The target is the bacterial large ribosomal subunit protein uL24.

Target sequence: MALTKFKKGDTVQVITGKDKGKTGKVLEVAKNDFSIMVEGLGLVIKHRRPRKSNEKGQKLTRPTFFAQSKVMLVCSNCGKLSRVSIVTAENGEKSRVCKKCNRTV

Starting minibinder sequence: MSKEEILARLDKEAEKHDALNAKLKALDEDDVEERRRILKKLKKSHEKMDKLMDRYEEVMDEEENQ

Predicted complex (target, then binder):
């Protein structure tokens, strides 16, 4: 399976849509759907039914998958927003390289 | 094309992508042909957005060098 541009644990920033400008840590990548789940972003509201009579139902937020193309990587080396390049070494190993600083991420 | 124009196109295409994903998640796993059709549309949308993101990064690089 080819190396993807985003991995669990990456820090990304949203560049378009309702969460534009926000950053978060990648929780999951859905490769087949070209989607990404980022901590604290893409939140949906769920109404949890109260089990105790003394409480009102509560709103819960949870992240949803959204299009991968809505985010850019925040490079851990240079701190700039960048797209990553996939680079293949002579031994066939693939790595991600920040296009801004050219360091492996 | 300007940064603002690229972002507008990305925003529009991302809405289409999210709608397709919602459709996909609503489908029964037994709807193999419809799921396949939606996945094909998602791949096409992803490729379009990927090109727009590359253009966006190029514009950002030009602004940094000024």

All structures and binding effects here are computed, not measured.

Trial 1 makes H46N in the binder, where the histidine rests against target F34. Predicted binding is essentially unaffected, so the starting sequence remains the working design. The asparagine keeps that contact and adds a hydrogen bond to target S69, perhaps offset by the loss of binder E64's salt bridge to target K100.

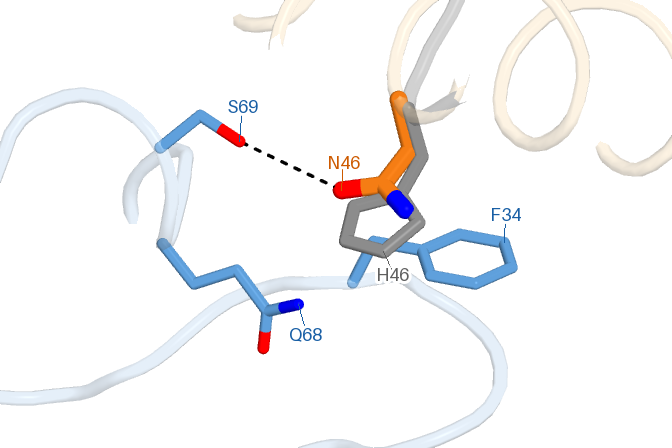
H46N beside target F34, Q68 and S69, with the old side chain gray, the new one orange and target residues blue. Each close-up shows one of several predicted models, with close polar atoms joined by dashes; the text follows the consensus of the predictions, so the two can differ.

Trial 2 combines L24Y, D54E and E64D. L24 grazes target D33, while D54 and E64 form salt bridges with target R83 and K100. The variant is predicted to bind much as before and is not kept. Both bridges disappear and Y24 finds no lasting partner, suggesting that neither bridge is essential.

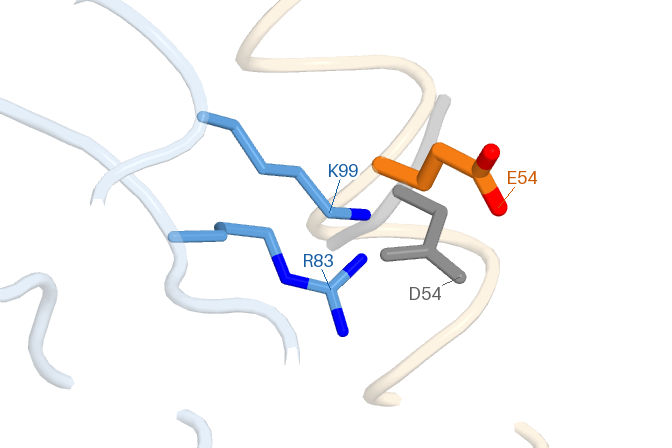
D54E with target R83 and K99.

Trial 3 pairs E57D with E64R. E57 touches target M72, S82 and R83, hydrogen-bonds to R83's backbone and bridges to K99; E64 pairs with target K100. I read the prediction as a non-event for binding, and the working design stands. D57 loses the backbone bond but takes over K100 from the disengaged R64, which may compensate.

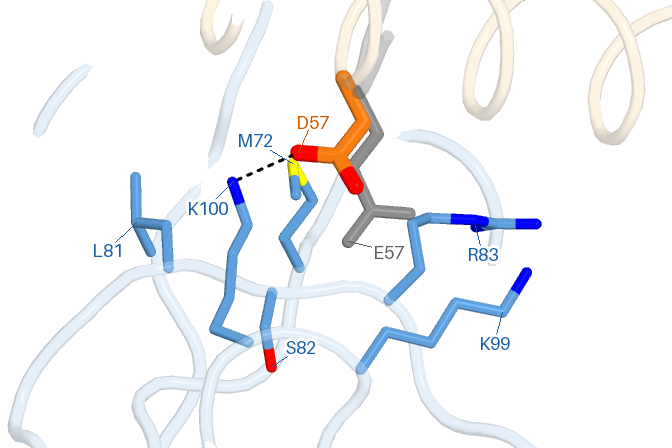
E57D with target M72, L81, S82, R83, K99 and K100.

Trial 4 makes L7V, D11N and E64L. L7 leans on target I15, D11 brushes target T16 and G17, and E64 bridges to target K100. Modelled complex formation seems unaffected, and nothing is kept. V7 and N11 both make backbone hydrogen bonds with target T16, possibly balancing the lost bridge.

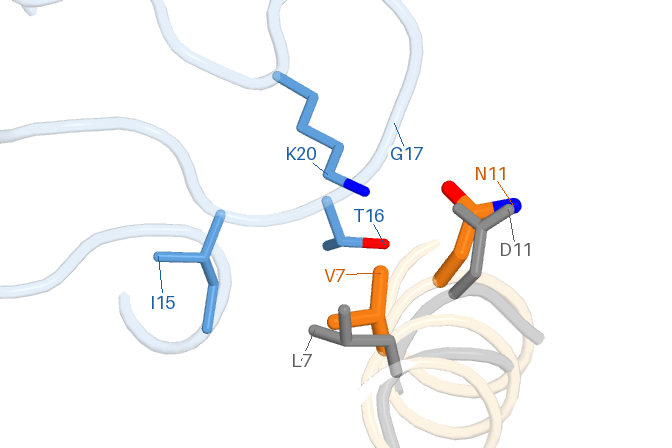
L7V and D11N with target I15, T16, G17 and K20.

Trial 5, E57Q, neutralizes the glutamate that lies against target M72, S82 and R83 and pairs with K99. Put simply, the binder is predicted to stick more tightly, and E57Q enters the working design. Glutamine gives up the salt bridge but preserves the other contacts, including the backbone bond. The gain may arise elsewhere, as binder L10 meets target T16 and binder H46 reaches target Q68 and S69.

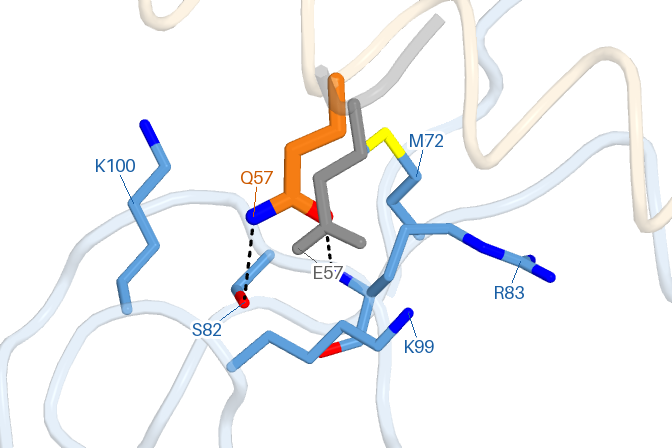
E57Q with target M72, S82, R83, K99 and K100.

Trial 6 combines K25R and D50E. K25 has no stable partner, while D50 bridges to target K5 and R83. With both substitutions, expected affinity rises, and both are carried forward. R25 pairs with target D33 and touches F65; the longer E50 keeps its bridges and adds a hydrogen bond to target S69. Either could account for the gain.

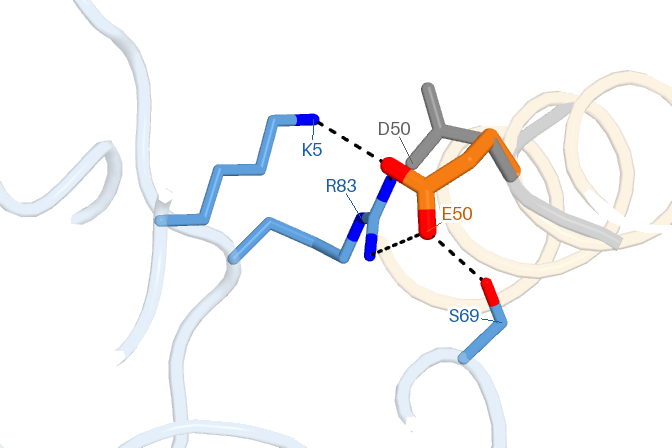
D50E with target K5, S69 and R83.

Trial 7 makes K43R, where the lysine lies along target F34. Computed binding is little changed, and K43 stays. Arginine makes the same contact, so the ring probably just needs a long side chain beside it.

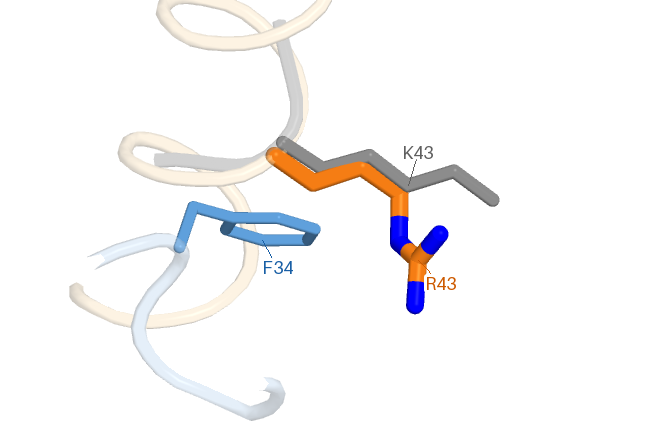
K43R with target F34.

Trial 8, Y56L, replaces a ring that covers target I15 and M72. With leucine, the binder is predicted to bind as before, and Y56 is retained. L56 reaches only M72, suggesting that touching I15 from here adds little.

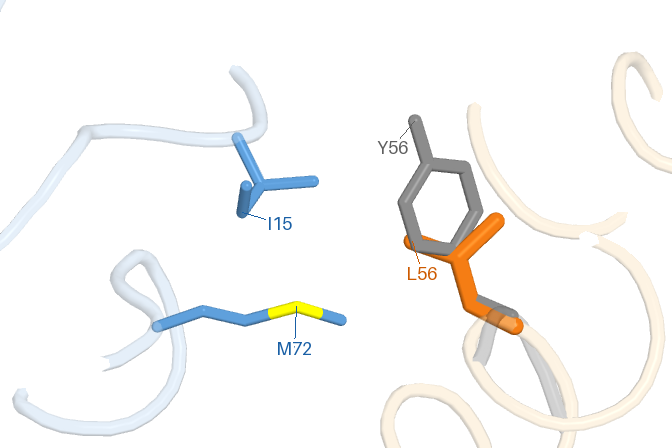
Y56L with target I15 and M72.

Trial 9 joins K43M, beside target F34, with E50F, at the acid that engages target K5, S69 and R83. The prediction is a large loss for binding, and both are dropped. M43 still touches F34, but F50 merely rests against R83. Removing the acid between basic side chains is the likelier cause, though it is not tested alone.

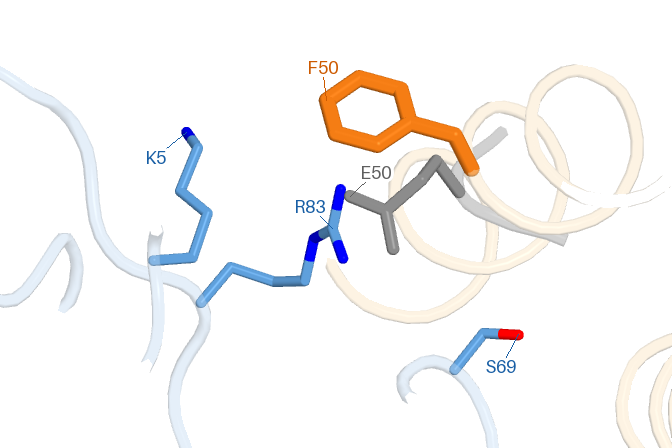
E50F with target K5, S69 and R83.

Trial 10 makes H46L, D54N and Q57G. H46 contacts target F34, Q68 and S69, D54 bridges to target R83 and K99, and Q57 bonds to R83's backbone. Relative to the working design, the set strongly disfavors modelled complex formation and is discarded. These positions lose their polar bonds, the binder shifts, and its H17 leaves target F34 and A67. The combined losses may unseat it.

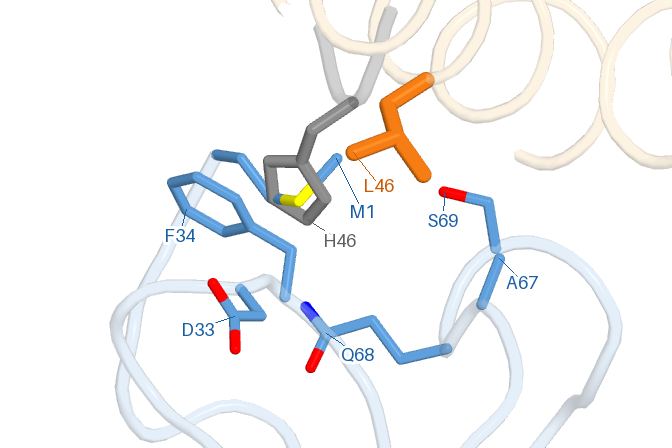
H46L with target M1, D33, F34, A67, Q68 and S69.

Trial 11, H17W, replaces a histidine that bonds to the backbone of target D33 and touches F34 and A67. The binder is expected to stick about as before, so H17 stays. Tryptophan spreads over target S35, F66 and A67, apparently trading hydrogen bonds, including those of binder D18 and N21, for surface contact.

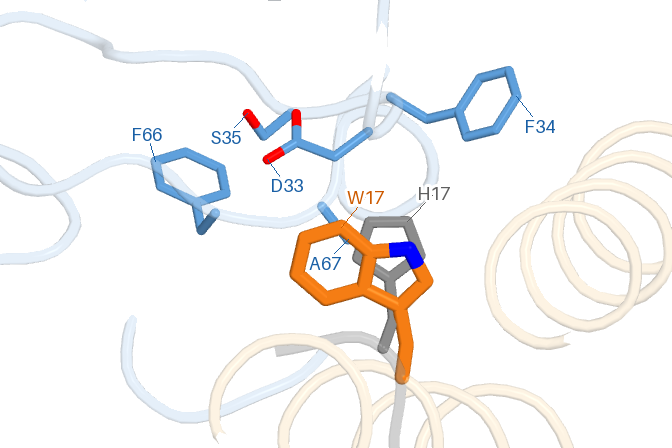
H17W with target D33, F34, S35, F66 and A67.

Trial 12 makes D11S, where the aspartate now hydrogen-bonds to the backbone of target G17. Predicted affinity holds steady, and D11 remains. Serine only skims target T16 and G17, so that bond looks dispensable.

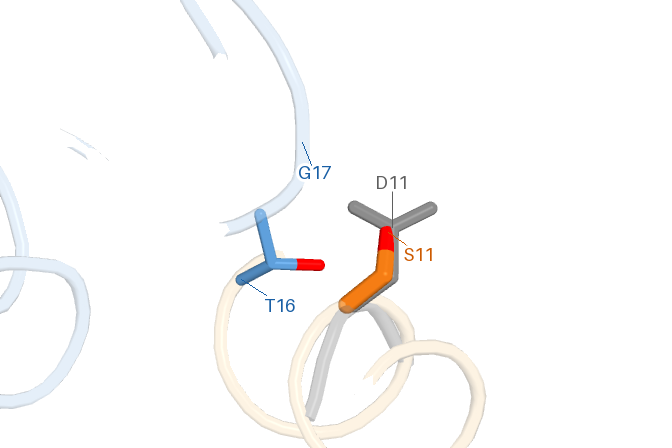
D11S with target T16 and G17.

Trial 13 combines H46N, M53E and D54Y. H46 meets target F34, Q68 and S69, M53 sits against target I15, M72 and R83, and D54 pairs with target R83 and K99. Predicted binding suffers, and none is kept. N46 retains only F34, Y54 leans on R83, and E53 turns to target K5 and S69. Withdrawing methionine from a hydrophobic patch is a plausible cause, but is not isolated.

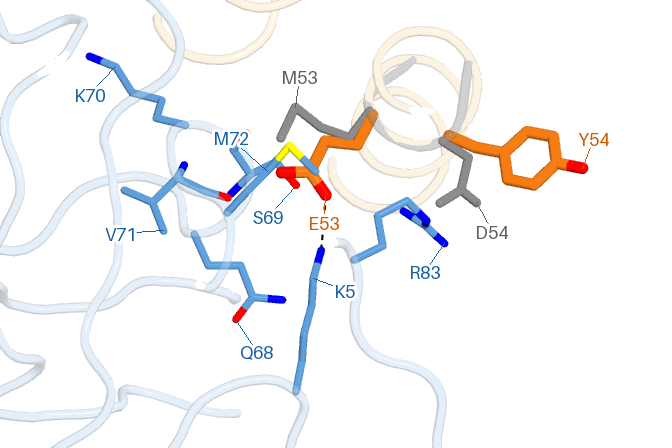
M53E and D54Y with target K5, Q68, S69, K70, V71, M72 and R83.

Trial 14 tries H46N with A14I and N21A. H46 has the same partners, A14 touches target K70, and N21 hydrogen-bonds to target S35. This variant is predicted to bind more tightly and becomes the working design. I14 spans target A67 and K70, while A21 and N46 give up hydrogen bonds. The larger hydrophobic side chain at 14 may help, though the substitutions cannot be separated.

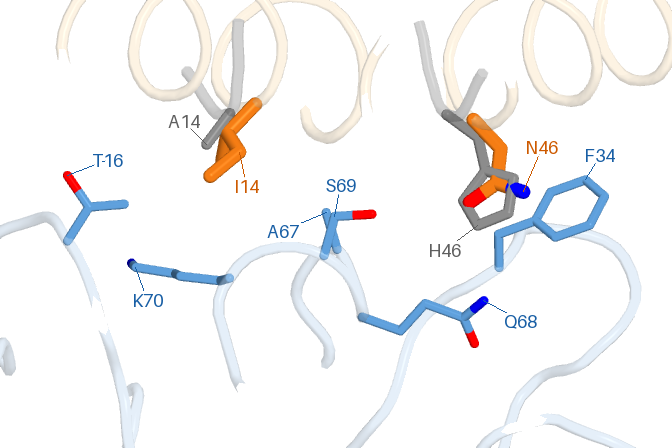
H46N and A14I with target T16, F34, A67, Q68, S69 and K70.

Trial 15 makes D54W and D61Q, replacing acids that pair with target R83 and K99, and with target K100, respectively. I see no real change in predicted binding, and neither is adopted. The new side chains touch the same partners without charge pairing, so surface contact seems able to stand in for these bridges.

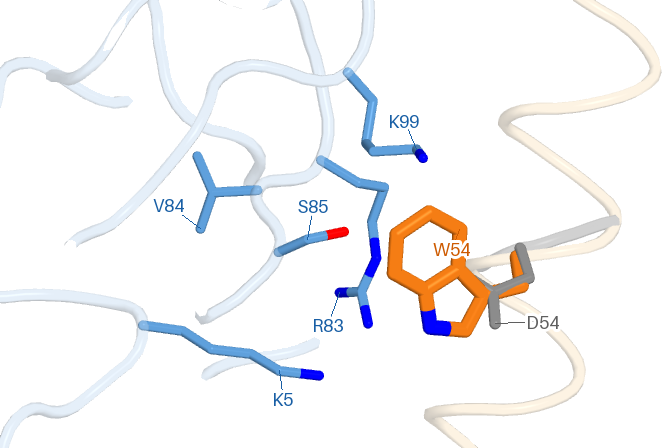
D54W with target K5, R83, V84, S85 and K99.

Trial 16, R55M, alters a residue with no lasting target contact. Computed complex formation seems unaffected, and R55 stays. Methionine finds no partner either, as expected for a position outside the interface.

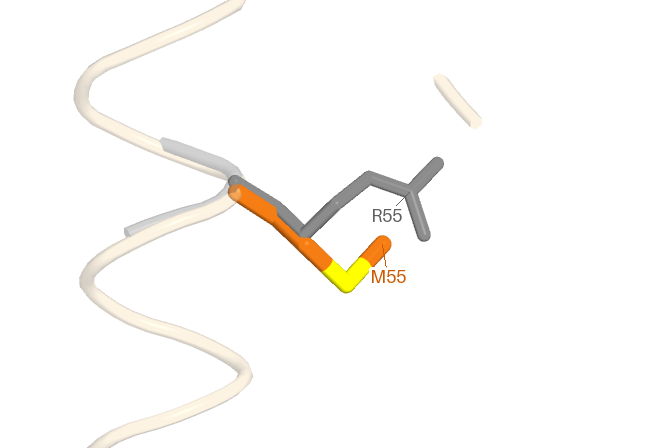
R55M, with no target residue near enough to draw.

Trial 17 combines L10N, L42Y and E50W. L10 touches target T16, L42 touches target D33, and E50 bridges to target K5 and R83. The binder is predicted to stick far less tightly, and the set is dropped. N10 and Y42 gain hydrogen bonds to target S69 and D33, but W50 forms no salt bridge and binder H17 loses contacts. As in trial 9, the missing acid is the main suspect.

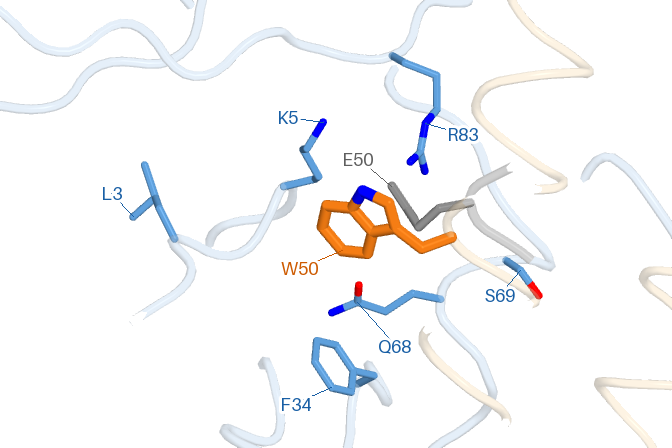
E50W with target L3, K5, F34, Q68, S69 and R83.

Trial 18 makes D54F, at the aspartate paired with target R83 and K99. With phenylalanine there, predicted affinity rises, and it joins the working design. The ring lies against R83, whose flat guanidinium group can suit an aromatic partner. The contacts do not fully explain the gain, however: binder R25 and E50 lose their bridges to target D33 and R83, and tyrosine and tryptophan also touch R83 in combinations that bring no benefit.

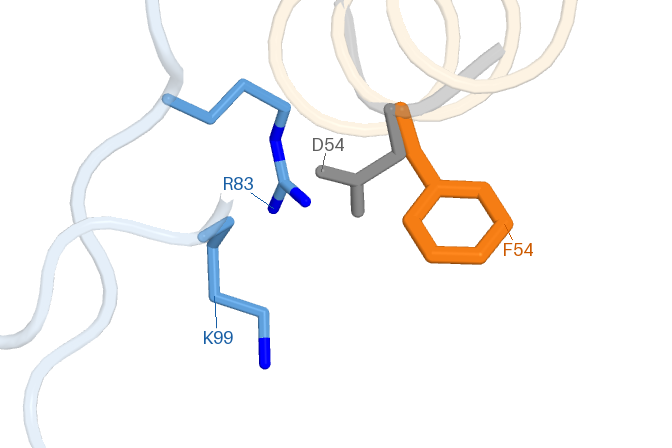
D54F with target R83 and K99.

Trial 19 pairs L7D and F54E, at residues touching target T16 and R83. Predicted binding suffers badly, and neither is kept. D7 bridges to target K20, binder L10 and D11 no longer nestle against T16, and E54 hardly reaches R83. Losing nonpolar contact on both helices probably outweighs the new bridge.

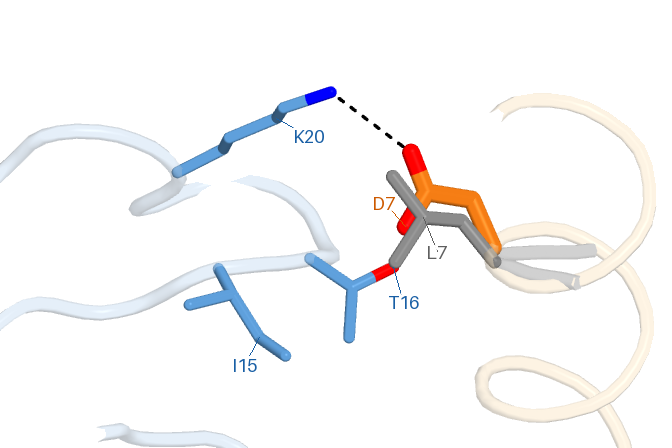
L7D with target I15, T16 and K20.

The best design overall comes from trial 18 and carries A14I, N21A, K25R, H46N, D50E, D54F and E57Q. It is predicted to bind far better than the start, with a confidently modelled interface.

Final sequence: MSKEEILARLDKEIEKHDALAAKLRALDEDDVEERRRILKKLKKSNEKMEKLMFRYQEVMDEEENQ

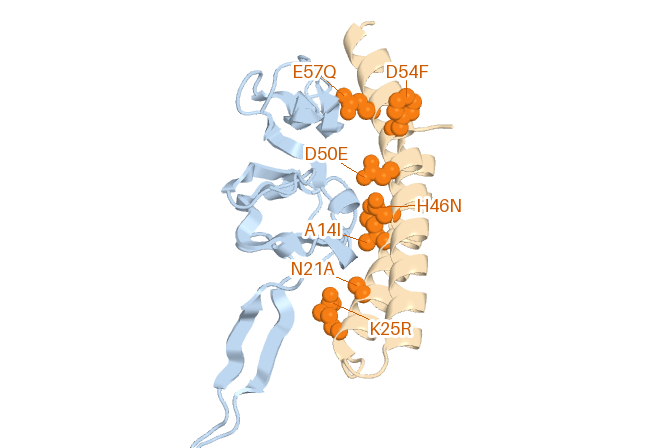
The final complex, with the target pale blue, the binder pale orange and side chains that differ from the start as orange spheres.

The predictions favor a binder whose second helix presents glutamate at 50 toward target K5, methionine at 53 against target I15 and M72, phenylalanine at 54 against target R83, and glutamine at 57 bonded to R83's backbone. Of these, only F54 and Q57 are supported by single substitutions. On the first helix, they favor nonpolar residues at 7 and 10 beside target T16, and probably isoleucine at 14 against target A67 and K70. Binder positions 11, 17, 43, 56, 61 and 64 touch the target but tolerate change. On the evidence of combined substitutions, the things to avoid are an aromatic residue at 50, an acid at 7 or 53, and stripping the polar contacts from 46, 54 and 57 together.